Nanobody mutants against an Enterobacterales FaeA-like family protein

Target sequence: MENRKNSTQPSQTDQVFNVISKLCTVQEMQMAPPPESWPSTRDVAEQCDFTIYKARYLLLKLTDSGLVMVTPSPVKNSLRWYK

Starting nanobody, numbered sequentially along the chain: QVQLVETGGGLVQAGGSLRLSCAASGNISRFYSLGWYRQAPGKQRELVAAIYSSGRTVYADSVQGRFTISRDNAKNAVYLQMNSLTPEDTAVYFCNAARVTVTPSARLNEYWGQGTQVTVSS

The predicted pose of the binder on its target:
């Protein structure tokens, strides 16, 4: 099956990954900053113009793929995400 | 179902060291995150350290430079080396593992150990 070229429309998963990448500061990749500073699900949802449920789903898919980290339990009453 | 069992807690003098171990009953390579949390009397449970499948680590500010998290996938184990302990480190320490499932819906699944007491005397 041949993929159709879509030169101007990234997938929703790619959109979320780009947003989380922009919300994370550039840092040494050996140690992440404290999770209190990480974007919340709401931060990502607002930037993508997605519902919180959609953003969470896509962020979890990225986490399953190893591209995003998530706090195992809430920090400041929300899961926190980092590239 | 994965079970996590902590060992290595105990009583130690301030300035001392302890090494906590967490043995998992299942394959820990399937978890995106392995970590240590602690809870002191009257306080909320807090993250101490985590190690992710990428190898990246995270530490609470209060322990950075003193504690080191590591993992050994072959032994299905996670470790916390705690140095330069102070009475403020006194707490029950819990091992945590987390994984994601995406079918039929995306879920974050956490697994917790029963905890091991660490007591640091002055």
């Amino acid at each position: 099956m041949e993929n159709r070229k879509n030169s101007t429309q990234p997938s929703q998963t790619d959109q979320v990954f780009n947003v989380i990448s922009k919300l994370c500061t550039v840092q040494e990749m050996q140690m992440a900053p404290p999770p209190e500073s990480w974007p919340s699900t709401r931060d990502v949802a607002e930037q993508c113009d997605f519902t919180i449920y959609k953003a969470r789903y896509l962020l979890l898919k990225l986490t399953d793929s190893g591209l995003v980290m998530v706090t195992p339990s809430p920090v400041k009453n929300s899961l926190r995400w980092y590239k | 179902q994965v079970q996590l069992v902590e060992t290595g807690g105990g009583l130690v003098q301030a300035g001392g060291s302890l090494r906590l171990s967490c043995a998992a009953s299942g394959n820990i390579s399937r978890f995106y995150s392995l970590g240590w949390y602690r809870q002191a009397p009257g306080k909320q449970r807090e993250l101490v350290a985590a190690i992710y499948s990428s190898g990246r680590t995270v530490y609470a500010d209060s322990v950075q430079g003193r504690f080191t998290i590591s993992r050994d996938n072959a032994k299905n184990a996670v470790y916390l080396q705690m140095n330069s302990l102070t009475p403020e480190d006194t707490a029950v320490y819990f091992c945590n593992a987390a994984r994601v499932t995406v079918t039929p819906s995306a879920r974050l699944n956490e697994y917790w150990g029963q905890g091991t007491q660490v007591t640091v005397s002055s």

All structures and outcomes here were computational predictions, untested by experiment.

For predicted binding, mutating the binder's Thr57 to Phe and Tyr59 to His, both in CDR2, was inconsequential. Phe57 kept the backbone hydrogen bond to target Ala32, added one to Gln30, and rested against Gln30 and Met31. His59 only grazed Met31, which Tyr59 had packed against. Gains and losses may have cancelled, and the starting sequence remained the working design.

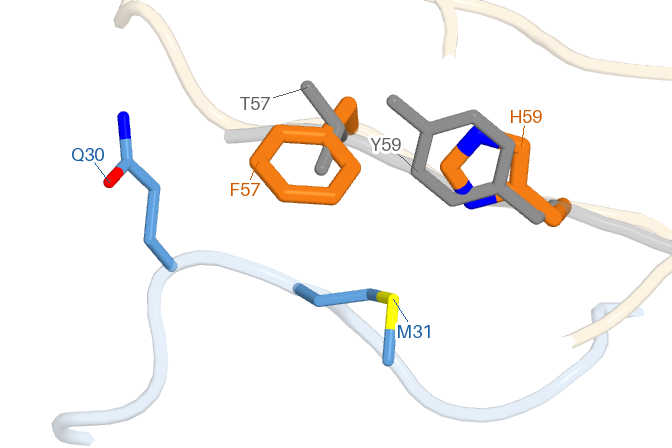
Thr57 to Phe and Tyr59 to His near target Gln30 and Met31, with old side chains gray, new ones orange and target residues blue. Each close-up shows one of several predicted models, with close polar atoms joined by dashes; the text follows the consensus of the predictions, so the two can differ.

Compared with the working design, the binder carrying Arg56 to Tyr in CDR2 and Asn96 to Ile in CDR3 showed a loss of predicted affinity. It could not be placed reliably on the target. Arg56 had hydrogen bonded to the backbone of target Met29 and Lys83, an arrangement tyrosine was unlikely to reproduce, while Asn96 had only brushed target Pro72. Either mutation could have been responsible, and neither was kept.

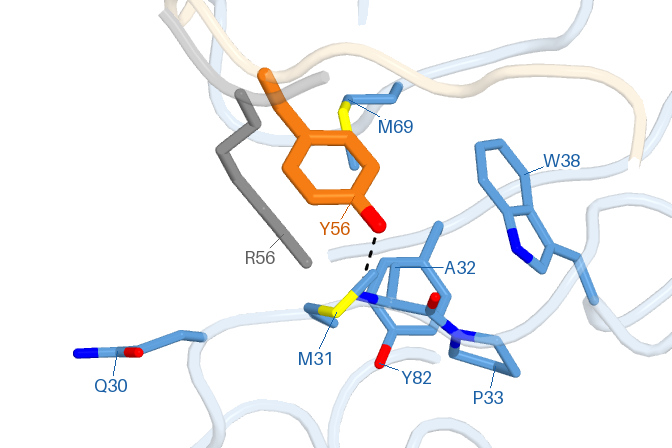
Arg56 to Tyr among target residues including Ala32, Trp38, Met69 and Tyr82.

With Thr57 to Tyr and the CDR3 mutation Leu108 to Glu, the modelled interaction suffered. No dependable pose emerged, and the pair was dropped. Leu108 had lain against target Pro72 and Leu79, where a carboxylate would lose water without finding a compensating partner. That seemed the likelier cause, since position 57 had bonded through its backbone, but the mutations were not separated.

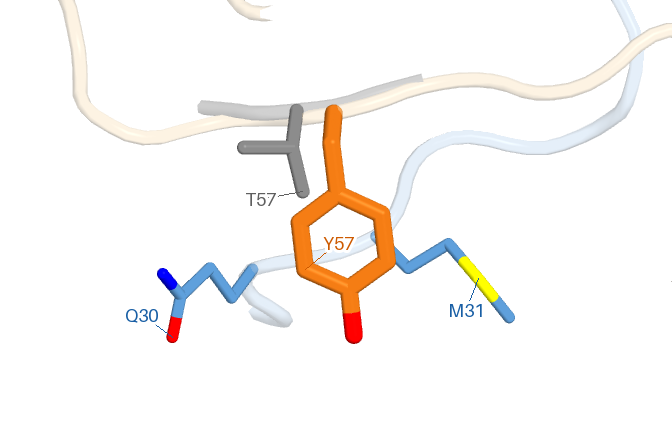
Thr57 to Tyr beside target Gln30 and Met31.

The Arg56 to Leu mutant was predicted to bind more tightly than the working design, and replaced it. Leucine gave up arginine's hydrogen bonds and settled against target Ala32, Trp38 and Tyr82, while binder Ser54 picked up contact with Met69. The binder's Tyr52 and Thr57 lost their hydrogen bonds to the target backbone, and its Tyr59 left Met31. Burying a nonpolar side chain against the aromatic rings apparently outweighed those losses.

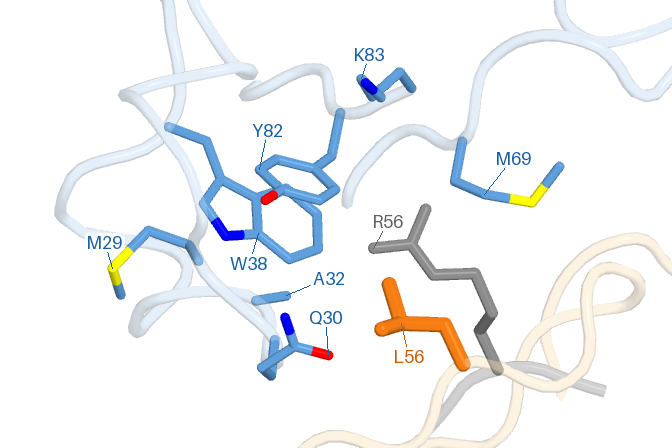
Arg56 to Leu with target Met29, Ala32, Trp38, Tyr82 and Lys83.

Introduced into the working design, Tyr52 to Trp, Asn96 to Gln and Glu110 to Tyr produced a large loss in computed binding. The mutant had no trustworthy pose and was set aside. Tyr52 in CDR2 had fitted against target Trp38 and Met69, while Glu110 and, faintly, Asn96 had touched Pro72 from CDR3. All three replacements were larger, so crowding was plausible, though it could not be pinned on any one.

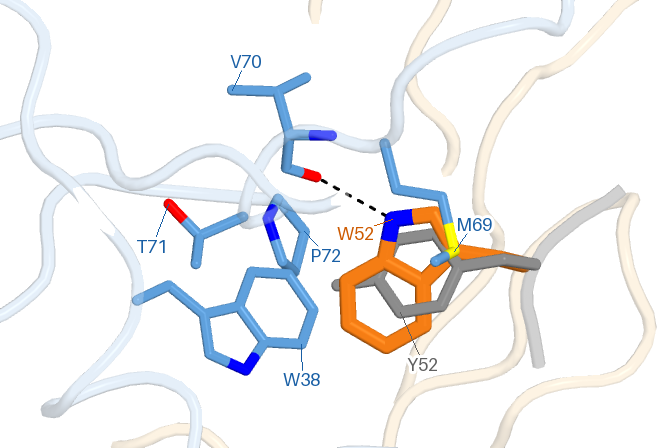
Tyr52 to Trp near target Trp38, Met69 and Val70.

For predicted binding, Val100 to Ala in CDR3 was very harmful. Valine had sat against Leu60, Thr63 and Asp64 on a target helix, and without it the complex could not be modelled with confidence. Removing just two methyl groups probably left too little side chain to cover that surface. Val100 was retained.

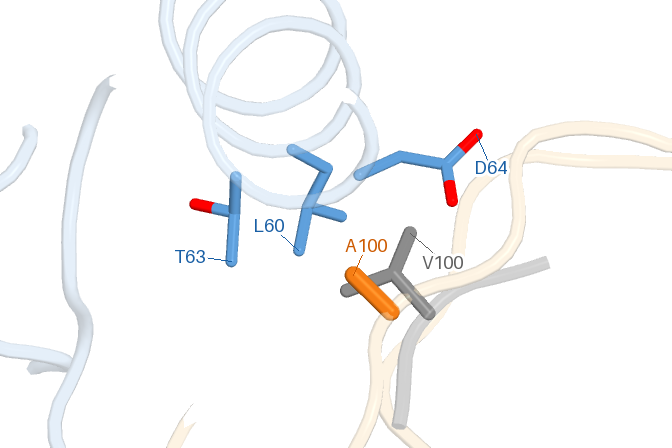
Val100 to Ala facing target Leu60, Thr63 and Asp64.

Relative to the working design, the binder carrying Tyr52 to Leu, Leu56 to Glu and Val58 to Leu showed a steep drop in expected affinity. Its placement was uncertain, and it was discarded. Each original CDR2 residue had touched target Trp38, with Val58 also reaching Pro35. The mutations removed a ring, added a negative charge and lengthened a side chain around the same tryptophan, and any of these could have spoiled the fit.

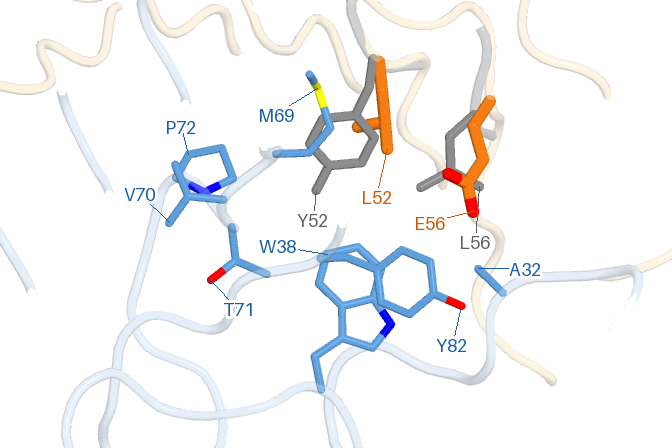
Leu56 to Glu and Tyr52 to Leu, laid onto the earlier design's pose, near target Ala32, Trp38, Met69 and Tyr82.

When Tyr32 to Phe in CDR1 was combined with Val100 to Pro, the modelled interaction suffered badly. No convincing pose was found, and neither mutation was kept. Tyr32 had packed against target Thr63 and Val70 and hydrogen bonded to the Val70 backbone. Phenylalanine lacked the hydroxyl for such a bond, while proline may have bent CDR3 away from the target helix. Their separate costs remained unknown.

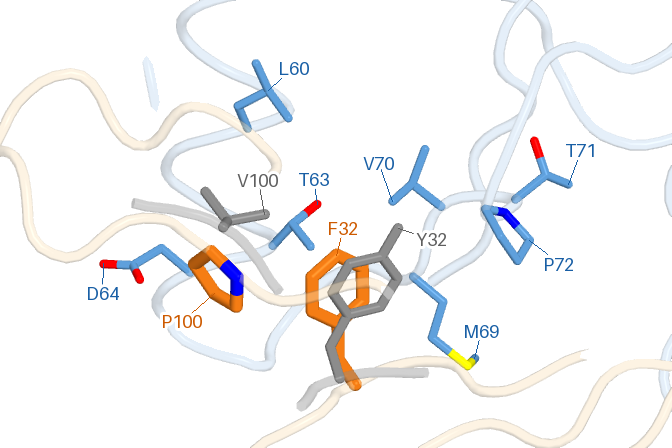
Tyr32 to Phe and Val100 to Pro with target Leu60, Thr63, Asp64 and Val70.

The Tyr32 to Lys mutant was predicted to bind far less tightly than the working design. It too lacked a reliable pose and was dropped. Lysine could donate hydrogen bonds, but its flexible, charged chain was presumably a poor substitute for a flat ring and hydroxyl held against target Thr63 and Val70.

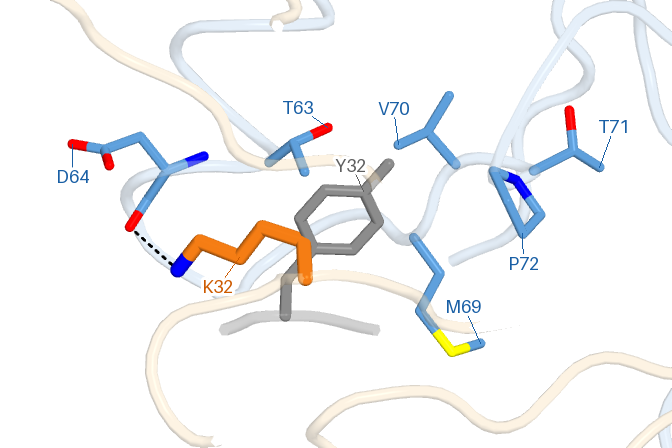
Tyr32 to Lys near target Thr63, Asp64 and Val70.

Placed in the working design, Ser53 to Arg in CDR2 and Leu108 to Pro produced a loss in computed binding. Ser53 had skimmed target Met69, and Arg53 made only glancing contact with Thr63, Asp64 and Gly66. Pro108 kept leucine's contacts with target Val70, Pro72 and Leu79 but no longer reached Leu60. Binder Ala106 also left target Tyr57 and Leu60, and binder Leu56 left Trp38. Backbone hydrogen bonds from binder Thr57 to Gln30 and Ala32, with renewed packing of Tyr59 on Met31, apparently did not repay the lost nonpolar contact. The pair was not adopted.

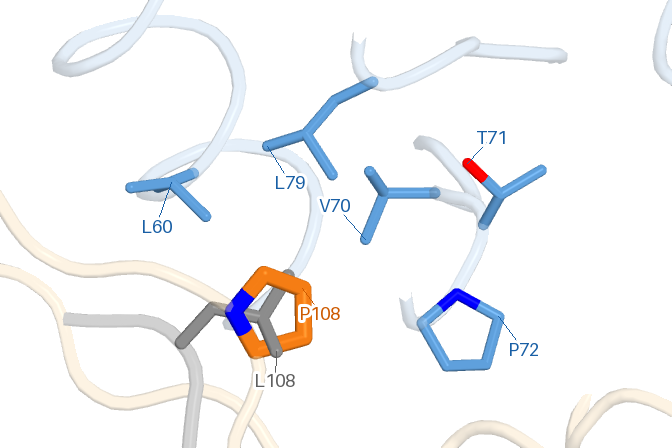
Leu108 to Pro with target Leu60, Val70, Pro72 and Leu79.

For predicted binding, Ala98 to Gly in CDR3 was severely harmful. The alanine methyl had rested on target Pro72, and the mutant gave no credible pose. Glycine removed that contact and may also have loosened the base of the loop, so Ala98 stayed.

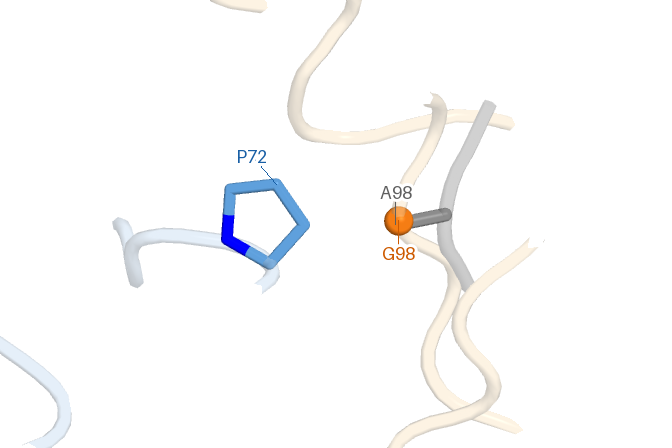
Ala98 to Gly beside target Pro72.

Compared with the working design, the binder carrying Ser33 to Asp in CDR1 showed a large loss of expected affinity. It could not be positioned with confidence and was discarded. Serine had made only faint contact with target Pro72, so lost packing explained little. More likely, a negative charge was poorly tolerated beside the nonpolar proline ring.

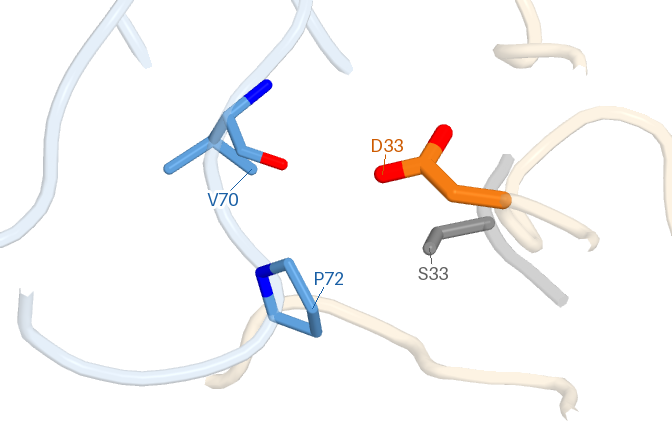
Ser33 to Asp near target Val70 and Pro72.

With Tyr52 to His, Ser54 to Arg and Leu108 to Lys, the modelled interaction suffered heavily. The pose was unreliable, and none was carried forward. The mutations put a smaller, more polar ring by target Trp38, a long cation by Met69, and another cation in the patch formed by Leu60, Val70, Pro72 and Leu79. Each was a plausible mismatch for a nonpolar surface, but none was isolated.

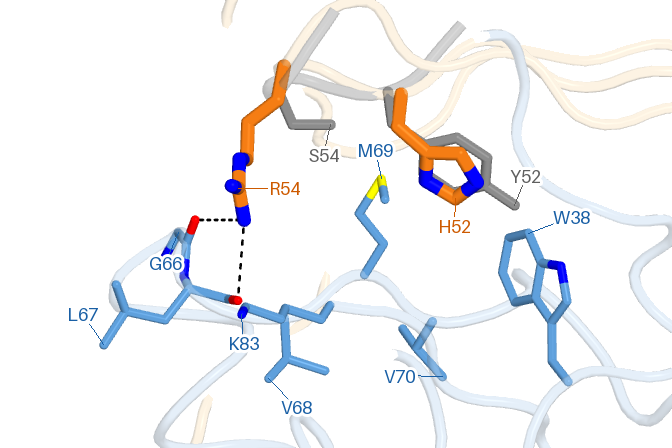
Tyr52 to His and Ser54 to Arg with target residues including Trp38, Met69, Val70 and Lys83.

The Ser54 to Asp mutant was predicted to bind much more weakly than the working design. Serine had lain against target Met69, whereas the mutant had no well-defined pose. As with arginine here, a larger, charged group may have been hard to accommodate beside methionine. Ser54 was retained.

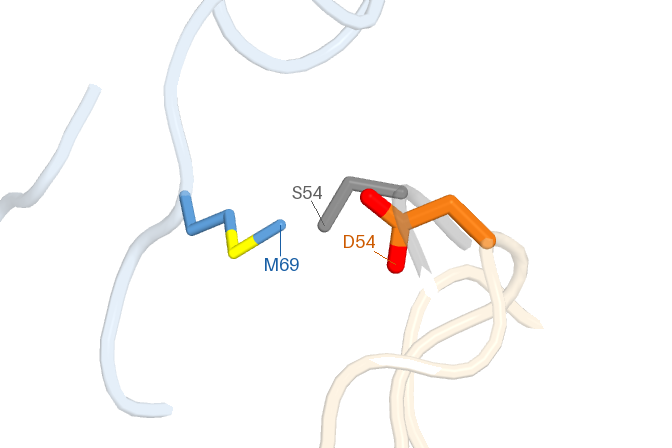
Ser54 to Asp beside target Met69.

Introduced into the working design, Ser105 to Thr and Leu108 to Ile, both in CDR3, produced a large gain in computed binding. The contacts did not explain it. Position 105 had no consistent target contact before or after, and Ile108 met the same target Leu60, Val70, Pro72 and Leu79 as leucine had. Both new side chains branched at the beta carbon, which may have steadied the loop or refined its fit. The pair joined Leu56 in the working design.

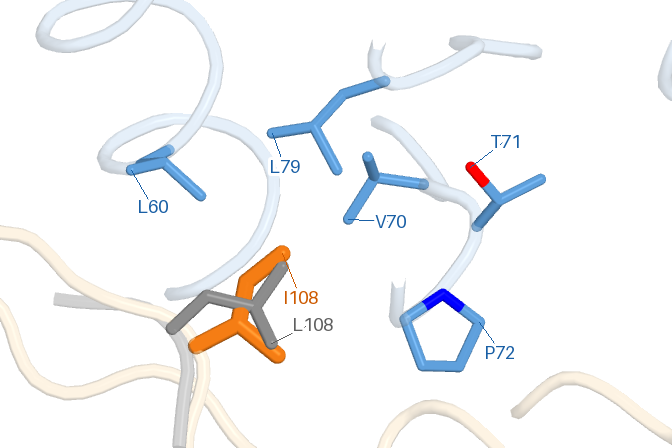
Leu108 to Ile with target Leu60, Val70, Pro72 and Leu79.

For predicted binding, the combination of Ser33 to His, Leu56 to Arg and Tyr59 to Glu was beneficial. His33 packed against target Pro72, which serine had only brushed, and Glu59 reached Met31, which Tyr59 had left. The restored Arg56 gave up leucine's contact with Trp38 but hydrogen bonded to the backbone of target Val26, Met29 and Lys83, and lay along Gln27, Ala32, Met69 and Tyr82. Binder Ser54 left Met69, but Tyr52 regained its bond to target Val70, and the backbones of Gly55 and Thr57 bonded to target Gln30. Arginine seemed better seated than at the start, although its contribution was not isolated. All three mutations were kept.

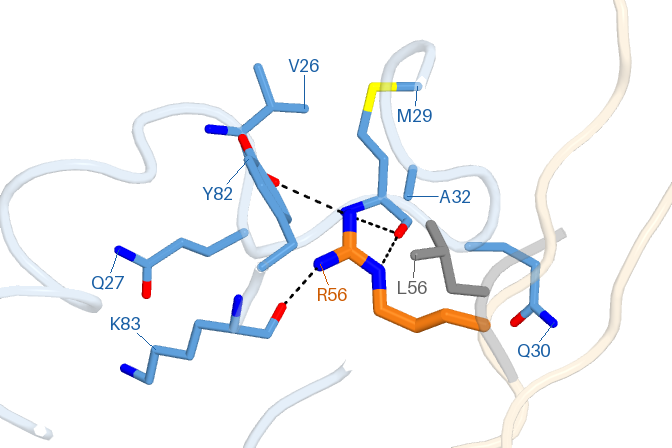
Leu56 to Arg with target Val26, Gln27, Met29, Ala32, Tyr82 and Lys83.

That mutant was the best design overall, with a confidently modelled interface and far stronger predicted binding than the start. Its net mutations were Ser33 to His, Tyr59 to Glu, Ser105 to Thr and Leu108 to Ile.

Final sequence: QVQLVETGGGLVQAGGSLRLSCAASGNISRFYHLGWYRQAPGKQRELVAAIYSSGRTVEADSVQGRFTISRDNAKNAVYLQMNSLTPEDTAVYFCNAARVTVTPTARINEYWGQGTQVTVSS

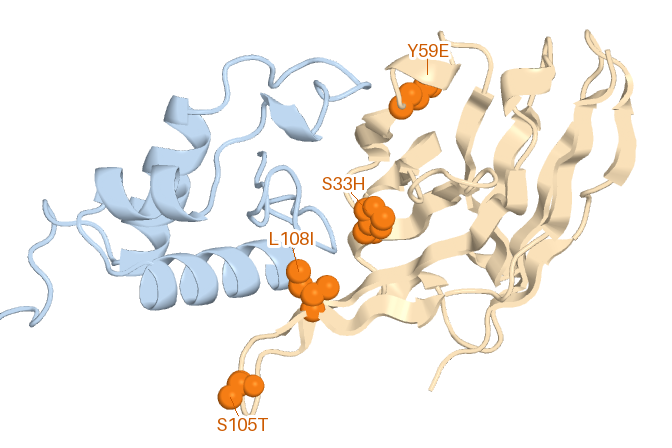
The whole final complex, with the target pale blue, the binder pale orange and side chains that differ from the start as orange spheres.

The predictions favored close nonpolar packing on the target's Leu60, Val70, Pro72 and Leu79 and the adjoining helix surface. On the binder, that meant valine at 100, alanine at 98 and an aliphatic residue at 108, best as isoleucine alongside Thr105. Tyrosines at 32 and 52 supplied both ring packing and hydrogen bonds to the target's Val70 backbone, while Tyr52 and Val58 covered target Trp38. Binder position 56 accepted either leucine against the target's aromatic rings or arginine bonded to its backbone, the latter favored in the company of His33 and Glu59.

The clearest things to avoid, each predicted to be very costly alone, were trimming the binder's Val100 or Ala98, replacing Tyr32 with lysine, and placing aspartate at 33 or 54. Charge or proline at 108 and replacements for Tyr52 were also disfavored, though only in combination with other mutations.